Engineer: One aspartate on a helix of this YtxH domain-containing protein meets three residues of our antibody Fv at once.

The target sequence: MGKFNKGVVLGGVLGAALVWLNTTTKGKEYRSKLVDHAAEVYERVKQEVQESGAMEKMNRNKYVALVKKTVDKYAIENDMAQNVKNMLVRLLSSQWTTFKKEIKK

The starting Fv: VH: QVQLQQSAAELARPGASVKMSCKASGYTLLIGKLHWIKQRPGQGLEWIGYIRLLSGWTEYNQKFRDKTTLTADKSSSTAYMQLSSLTSEDSAVYYCARLTFYKGGKDYWGQGTLVTVSA VL: QAVVTQESALTTSPGETVTLTCRSSTGAITTSSLVNWVQEKPDHLFTGLIGGMSHRMPGVPARFSGSLIGDKAALTITGAQTEDEAIYFCALLISKRVVFGGGTKLTVL

Co-folded model of the target and the binder:
């Protein structure tokens, strides 16, 4: 549980997309808000798995389904446009390997 | 420990400004919204607004838009609220809180900061 | 603009079941509504009880439950205890804003 564990989930996933987001002021603001949202949704997914005791039964398909469900509810809370929802789902769905390691530990 | 620790009570004159702090301890509190809430004696709870520590993004209750300024220092995990142009109506206890409206997680409340405005 | 209305006071006795309600002026509360319940004890001790309408928070006694009854959110205390004497607030998340109810003072006598 080093100093990278809490922030590392988003660094690698955002690398390729960040080139576009770094080229404009609006892009930089969009990236900051996207990372903030992604961090929150990831923590909600982690908390739900931990509280439900489903860690041993978790697989990629169940994780992706939970991500989609969590993003849907989160998007309503935050008045989120569909393209942002889709990006969050893709970002977080690609984090299964990281998530699996975190819930086993 | 996971907790919200608020700054000490403030005594101020009408027309002055005060700035109070709310320090978040624990990674969980760095993520999401940190709400500010006013409680005057006998008047229940009023929502002021929230700030997201990671991005600095804010939302305000319209009633408080000209009264309050919410800021954050991500490096110290601390949120701030400034009250301006103080009147007796601003005398209250002010709370910072993590409120989880979704199924899952836990609420956290700071201990409150008493602001007393007197001539 | 939204107003959230709660009973101003209720009295119950130890062992009884009591239900507190929470109503919104902007329309019916539904299964998709985001509702929290918070307990205030002396001296300004706030404890979150219920989130997301019906999710009991960790450490909250099982006698507390949240539900939807008709078009209102409800907090039910099944088998009230003397330590449940407190003020109870509901809070609704509406369009990214939080609206607190006026609070219900529960007396357990």

How does the antibody sit around it?

Analyst: That is Asp36, held by H:Arg52, H:Leu54 and H:Ser55 of CDR-H2. H: and L: mark the heavy and light chains, target residues have no prefix, and numbering is sequential along each chain. CDR-H1 and CDR-H3 follow the helix from Ala39 to Gln47, while the light chain covers Glu77, Asn78 and Asp79. All structures and binding outcomes here are computed predictions, not measurements.

Engineer: Does L:Ile94His make a stronger or weaker binder?

Analyst: Stronger, by prediction, so it becomes the current lead. Neither side chain at this CDR-L3 position steadily touches the target. Elsewhere, H:Tyr27 leaves Lys6 and H:Tyr102 loses its hydrogen bond to Gln47, so the contacts don't explain the gain.

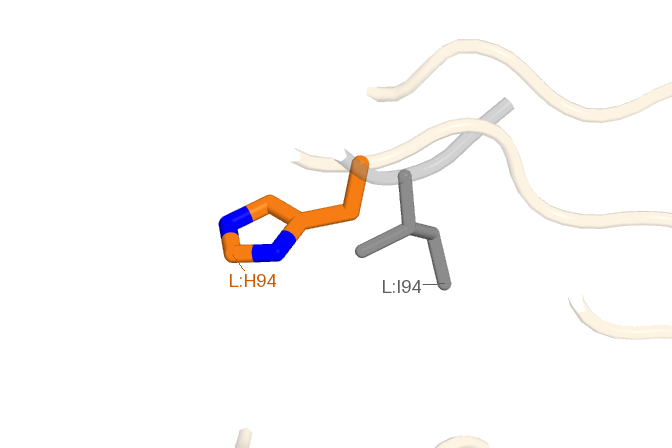
L:Ile94His, with the old side chain gray and the new orange; target residues, blue in other close-ups, are too distant to appear. Only one of the repeated predictions is pictured each time, with dashes for its possible hydrogen bonds; the text goes by what most predictions agree on, which may be fewer bonds.

Engineer: Is H:Arg52Lys with H:Gly104Leu likely to gain or lose affinity?

Analyst: It is predicted to lose a great deal. In the current lead, H:Arg52 forms salt bridges with Asp36 and Glu40 and a hydrogen bond to Tyr74, while the backbone of H:Gly104 in CDR-H3 bonds to Gln47. The variant cannot be placed reliably, and this round doesn't separate the edits.

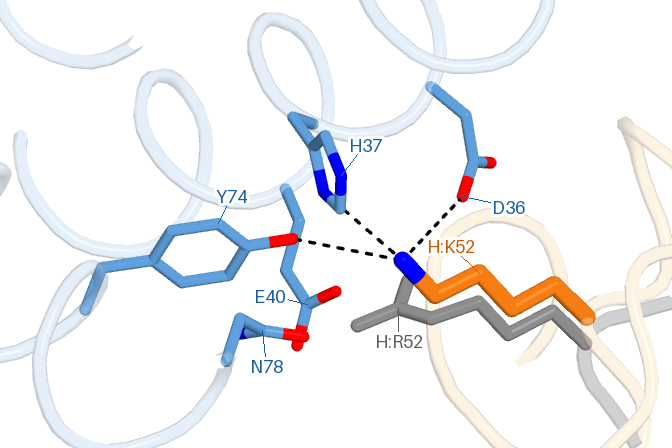
H:Arg52Lys beside Asp36, Glu40 and Tyr74.

Engineer: Is H:Arg52Lys alone an improvement?

Analyst: No, a large predicted step backward. Lysine keeps the same partners, but the H:Ser55 backbone loses its bond to Asp36. H:Lys33 gains salt bridges with Glu40 and Glu77 while nearing the like-charged Arg44. Positive charge seems insufficient: arginine's broad, flat guanidinium group may hold these partners in a better geometry.

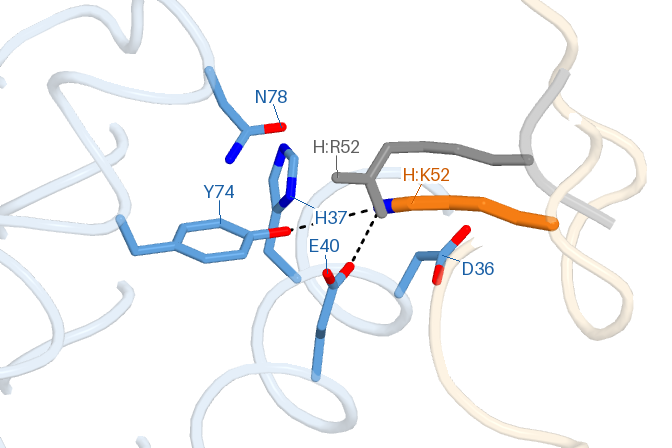
H:Arg52Lys among Asp36, His37, Glu40, Tyr74 and Asn78.

Engineer: Are H:Ile31Asn and H:Ser55Asn tolerated together?

Analyst: No, predicted affinity falls sharply. H:Ile31 in CDR-H1 normally rests against Ala39 and Glu40, and H:Ser55 hydrogen-bonds to Asp36 through both backbone and hydroxyl. Asparagine makes the first position polar and the second bulkier, but there is no dependable pose to show what either does.

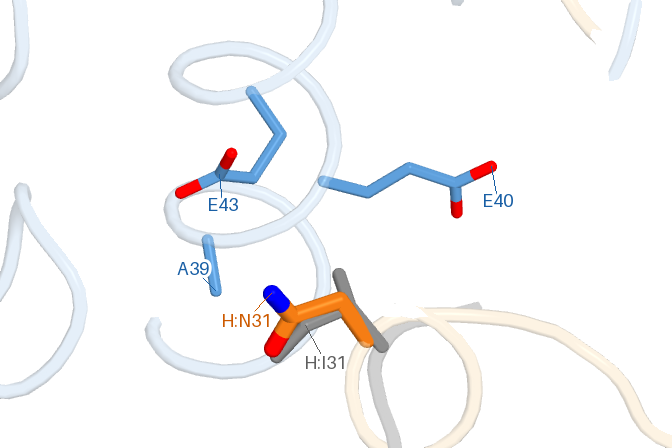
H:Ile31Asn near Ala39, Glu40 and Glu43, with the variant laid onto the earlier pose.

Engineer: How would H:Tyr102Phe fare against the current lead?

Analyst: On par in the predictions, so it isn't carried forward. Either ring at this CDR-H3 position lies against Arg44, which suggests the hydroxyl adds little here.

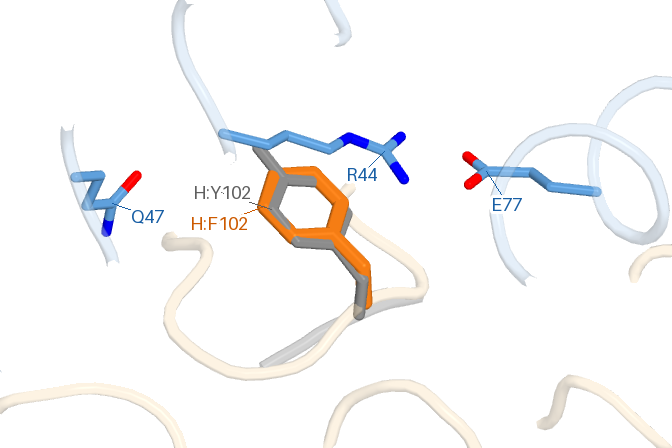
H:Tyr102Phe with Arg44, Gln47 and Glu77.

Engineer: Would you call H:Ser55Lys plus L:Leu34Arg stronger or weaker?

Analyst: Much weaker, as modelled. Long, positive side chains replace the serine on Asp36 and the CDR-L1 leucine against Glu77. Although both face acidic residues, no clear binding arrangement emerges. Complementary charge may not make up for a poor fit.

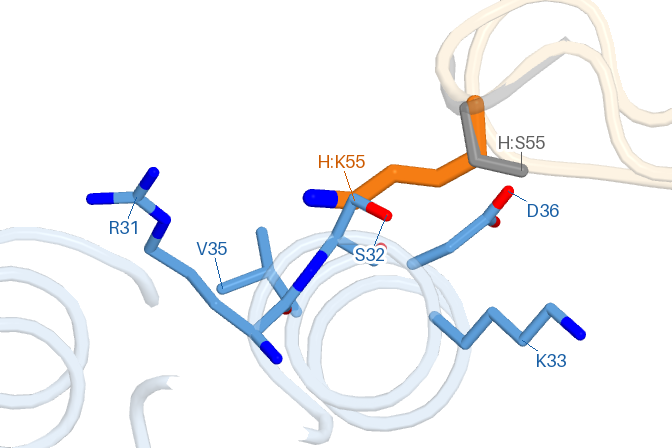
H:Ser55Lys near Ser32, Lys33 and Asp36, with the variant laid onto the earlier pose.

Engineer: Should H:Ile31Asn by itself gain or lose affinity?

Analyst: It is expected to lose affinity. Asparagine still touches Ala39 and Glu40, but a polar amide probably suits alanine's methyl group and glutamate's carbon stem less well than isoleucine does.

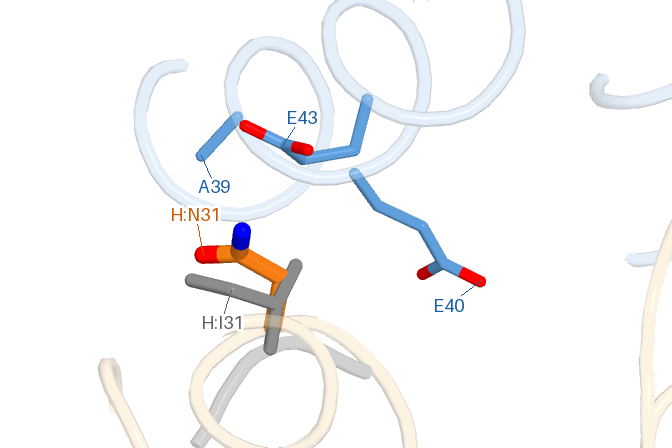
H:Ile31Asn beside Ala39, Glu40 and Glu43.

Engineer: Do H:Tyr27Arg, H:Arg52Tyr and H:Gly105Ser improve on the current lead?

Analyst: No, computed binding is far worse. H:Arg27 in CDR-H1 gives up the tyrosine's contact with Glu43. H:Tyr52 touches Asp36 and hydrogen-bonds to Glu40, but being neutral forms neither salt bridge, and H:Ser55 loses part of its hold on Asp36. H:Ser105 only grazes Gln47, as glycine does. The lost salt bridges are a plausible cause, though not isolated.

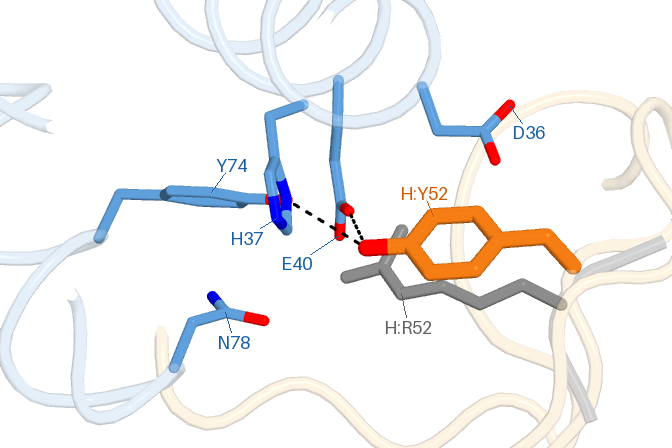
H:Arg52Tyr with Asp36, Glu40 and Tyr74.

Engineer: Can the binder tolerate H:Arg52Gly, H:Trp57Arg and H:Tyr102Trp?

Analyst: No, much of the predicted affinity goes. The pose shifts, H:Gly52 hardly reaches Asp36, and H:Arg57 keeps the tryptophan's contact with Lys33 but not His37. H:Trp102 lies against Arg44 and Gln47. Removing the H:Arg52 network probably hurts, but the three effects are entangled.

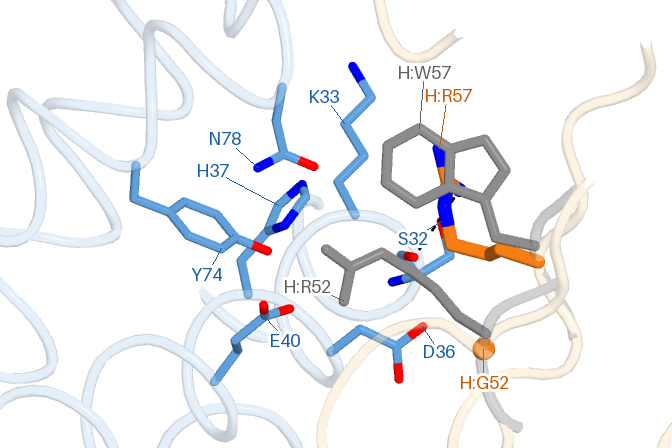
H:Arg52Gly and H:Trp57Arg with Lys33, Asp36, His37 and Glu40.

Engineer: How would it fare carrying H:Tyr27Phe, H:Tyr102Arg and L:Leu34Ala?

Analyst: Far worse, the prediction says. The original residues lean on Glu43, Arg44 and Glu77 respectively. Arginine could repel Arg44, and alanine offers Glu77 less surface, but without a trustworthy pose those remain guesses.

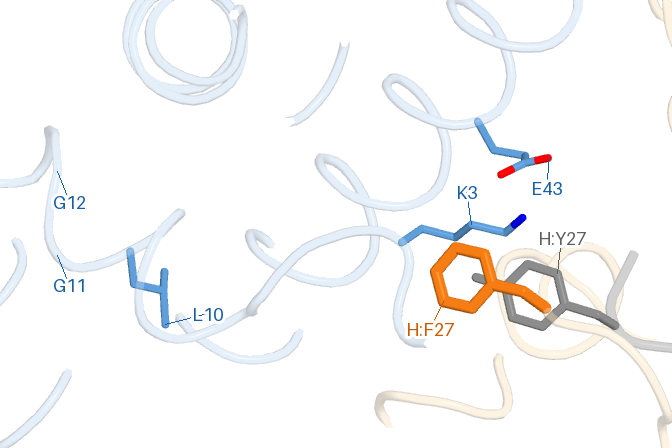
H:Tyr27Phe with Lys3, Leu10 and Glu43.

Engineer: Is it stronger or weaker with H:Ile31Leu, H:Ser55Asp and H:Tyr102Ser?

Analyst: Predicted to be much weaker, and its placement is uncertain. Aspartate would put negative charge beside Asp36, serine would remove the ring on Arg44, and leucine would reshape the contact with Ala39 and Glu40. Any of these could contribute.

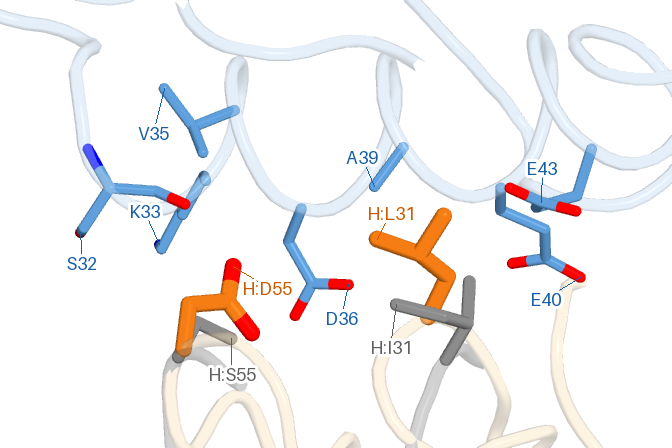
H:Ile31Leu and H:Ser55Asp near Asp36, Ala39 and Glu40, with the variant laid onto the earlier pose.

Engineer: Would H:Ser55Arg alone gain or lose affinity?

Analyst: The computed loss is large. Arginine forms a salt bridge with Asp36, but serine's hydrogen bonds disappear and H:Arg52 loses its own bridge to that residue. The new charge also sits near Lys6, and H:Ile31 leaves Ala39. The added arginine seems to compete with the one already there.

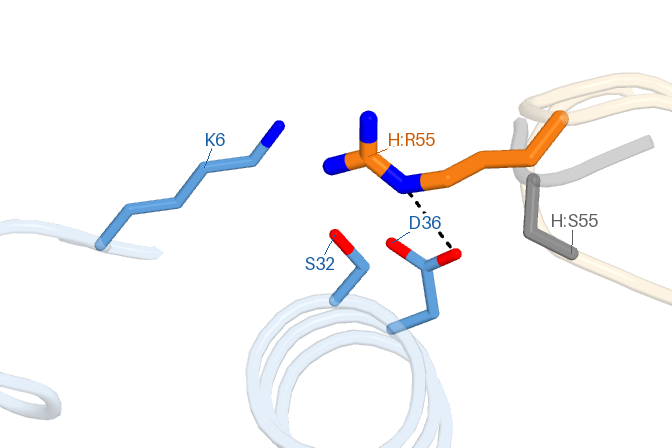
H:Ser55Arg with Lys6, Ser32 and Asp36.

Engineer: Is H:Leu54His with H:Ser55His an improvement?

Analyst: No, a major setback in predicted binding. Both histidines touch Asp36, and H:His55 hydrogen-bonds to it and reaches Ser32. However, the backbone bond to Asp36 goes, as does the packing of H:Arg52 against it. Crowding may outweigh the contacts gained elsewhere with Lys3, Gln47 and Glu48.

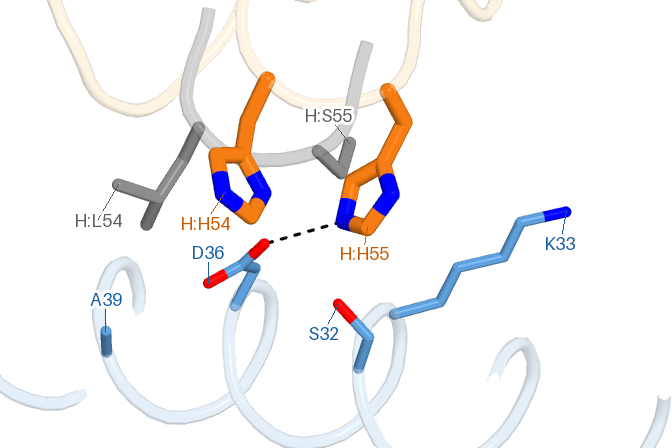
H:Leu54His and H:Ser55His around Ser32, Lys33, Asp36 and Ala39.

Engineer: Is H:Trp57Tyr tolerated?

Analyst: No, modelled affinity drops. Tryptophan spans Lys33 and His37, whereas tyrosine makes no lasting contact, and the H:Ser55 backbone bond to Asp36 is lost too. The larger ring probably helps seat CDR-H2 on the helix.

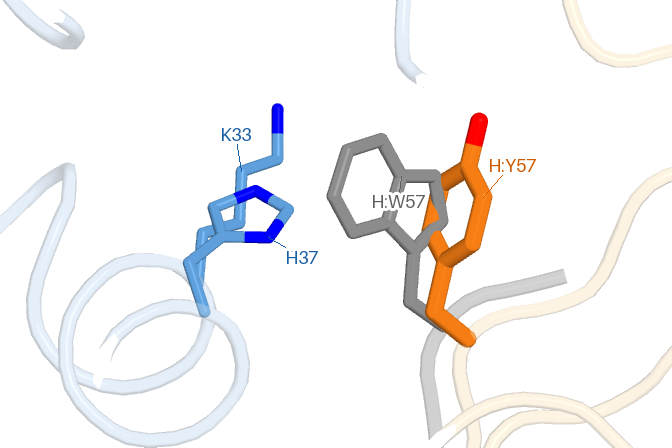
H:Trp57Tyr beside Lys33 and His37.

Engineer: How would H:Leu30Phe with L:Lys96Arg compare?

Analyst: It is predicted to bind better, and both edits join the current lead. L:Arg96 in CDR-L3 stays against Asn78 and turns lysine's simple contact with Asp79 into a salt bridge. Neither H:Leu30 nor H:Phe30 steadily touches the target. The bridge is the likelier explanation, though an indirect effect on CDR-H1 remains possible.

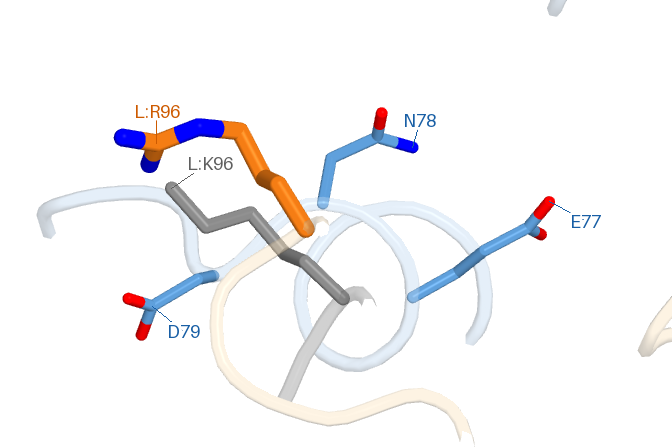
L:Lys96Arg with Glu77, Asn78 and Asp79.

Engineer: Do H:Phe30Val, H:Arg52Leu and H:Ser55Tyr make it stronger or weaker?

Analyst: Weaker, as computed, and in a different pose. H:Leu52 meets Val35, H:Tyr55 brushes Leu91, and H:Val30 has no stable partner. Losing the polar bonds to Asp36 may remove what positions the antibody.

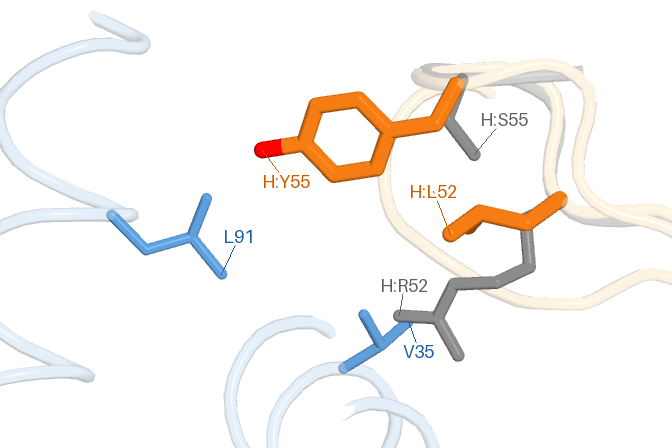
H:Arg52Leu and H:Ser55Tyr with Val35 and Leu91, the old binder laid onto the new pose.

Engineer: Should we expect a gain or loss from H:Gly26Gln, L:Leu93Phe and L:Arg96Thr?

Analyst: A large predicted loss. L:Thr96 only skims Glu77, Asn78 and Asp79, with no salt bridge. L:Phe93 touches Glu77 as leucine does, and H:Gln26, like glycine, makes no consistent contact. Heavy-chain contacts also rearrange, with H:Trp57 leaving His37. The short, neutral threonine is the main suspect, though this round doesn't isolate it.

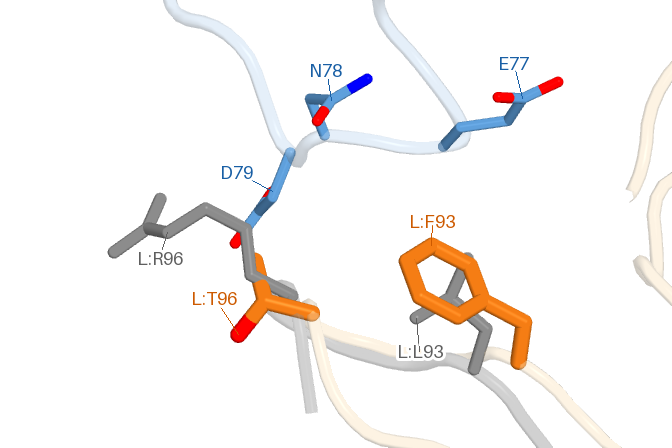
L:Arg96Thr and L:Leu93Phe beside Glu77, Asn78 and Asp79.

Engineer: Do H:Thr100Ala, H:Tyr102Trp and L:Leu93Ala improve on the current lead?

Analyst: Yes, predicted binding improves, and all three are kept. H:Trp102 stays against Arg44 and hydrogen-bonds to Gln47. L:Ala93 retains only a glancing contact with Glu77, while H:Ala100, like threonine, has no steady partner. Elsewhere, H:Lys33 gains a salt bridge with Glu77, H:Ile31 reaches Glu43, and H:Lys103 meets Glu48. The alanines may make room for a closer fit, but no single edit can take the credit.

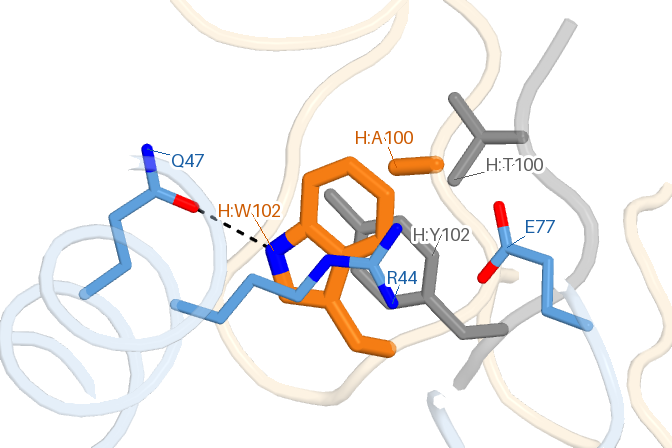
H:Tyr102Trp and H:Thr100Ala with Arg44, Gln47 and Glu77.

Engineer: Which design is best overall?

Analyst: That one, predicted to bind far better than the start. It carries H:Leu30Phe, H:Thr100Ala, H:Tyr102Trp, L:Leu93Ala, L:Ile94His and L:Lys96Arg.

Its sequence: VH: QVQLQQSAAELARPGASVKMSCKASGYTLFIGKLHWIKQRPGQGLEWIGYIRLLSGWTEYNQKFRDKTTLTADKSSSTAYMQLSSLTSEDSAVYYCARLAFWKGGKDYWGQGTLVTVSA VL: QAVVTQESALTTSPGETVTLTCRSSTGAITTSSLVNWVQEKPDHLFTGLIGGMSHRMPGVPARFSGSLIGDKAALTITGAQTEDEAIYFCALAHSRRVVFGGGTKLTVL

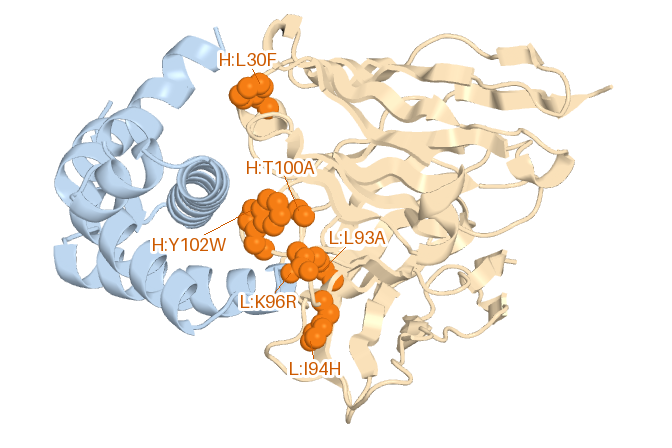
The final complex, with the target pale blue, the binder pale orange and side chains that differ from the start as orange spheres.

Engineer: So what does this target want from a binder?

Analyst: The predictions favor a precise fit around Asp36 and Glu40: arginine at H:52 to bridge both, and a small serine at H:55 to hydrogen-bond to Asp36. On either side they favor tryptophan at H:57 across Lys33 and His37, and hydrophobic isoleucine at H:31 against Ala39. An aromatic ring at H:102 suits Arg44, with tryptophan also reaching Gln47. At the other acidic patch, the best design pairs L:Arg96 with Asp79 and H:Lys33 with Glu77, though support for these pairings and for H:Trp102 comes from combined edits.

The predictions argue against replacing H:Arg52, even with lysine, enlarging H:Ser55, shrinking H:Trp57 or making H:Ile31 polar. Positive charge appears to help on this acidic surface only where it fits without displacing existing bonds.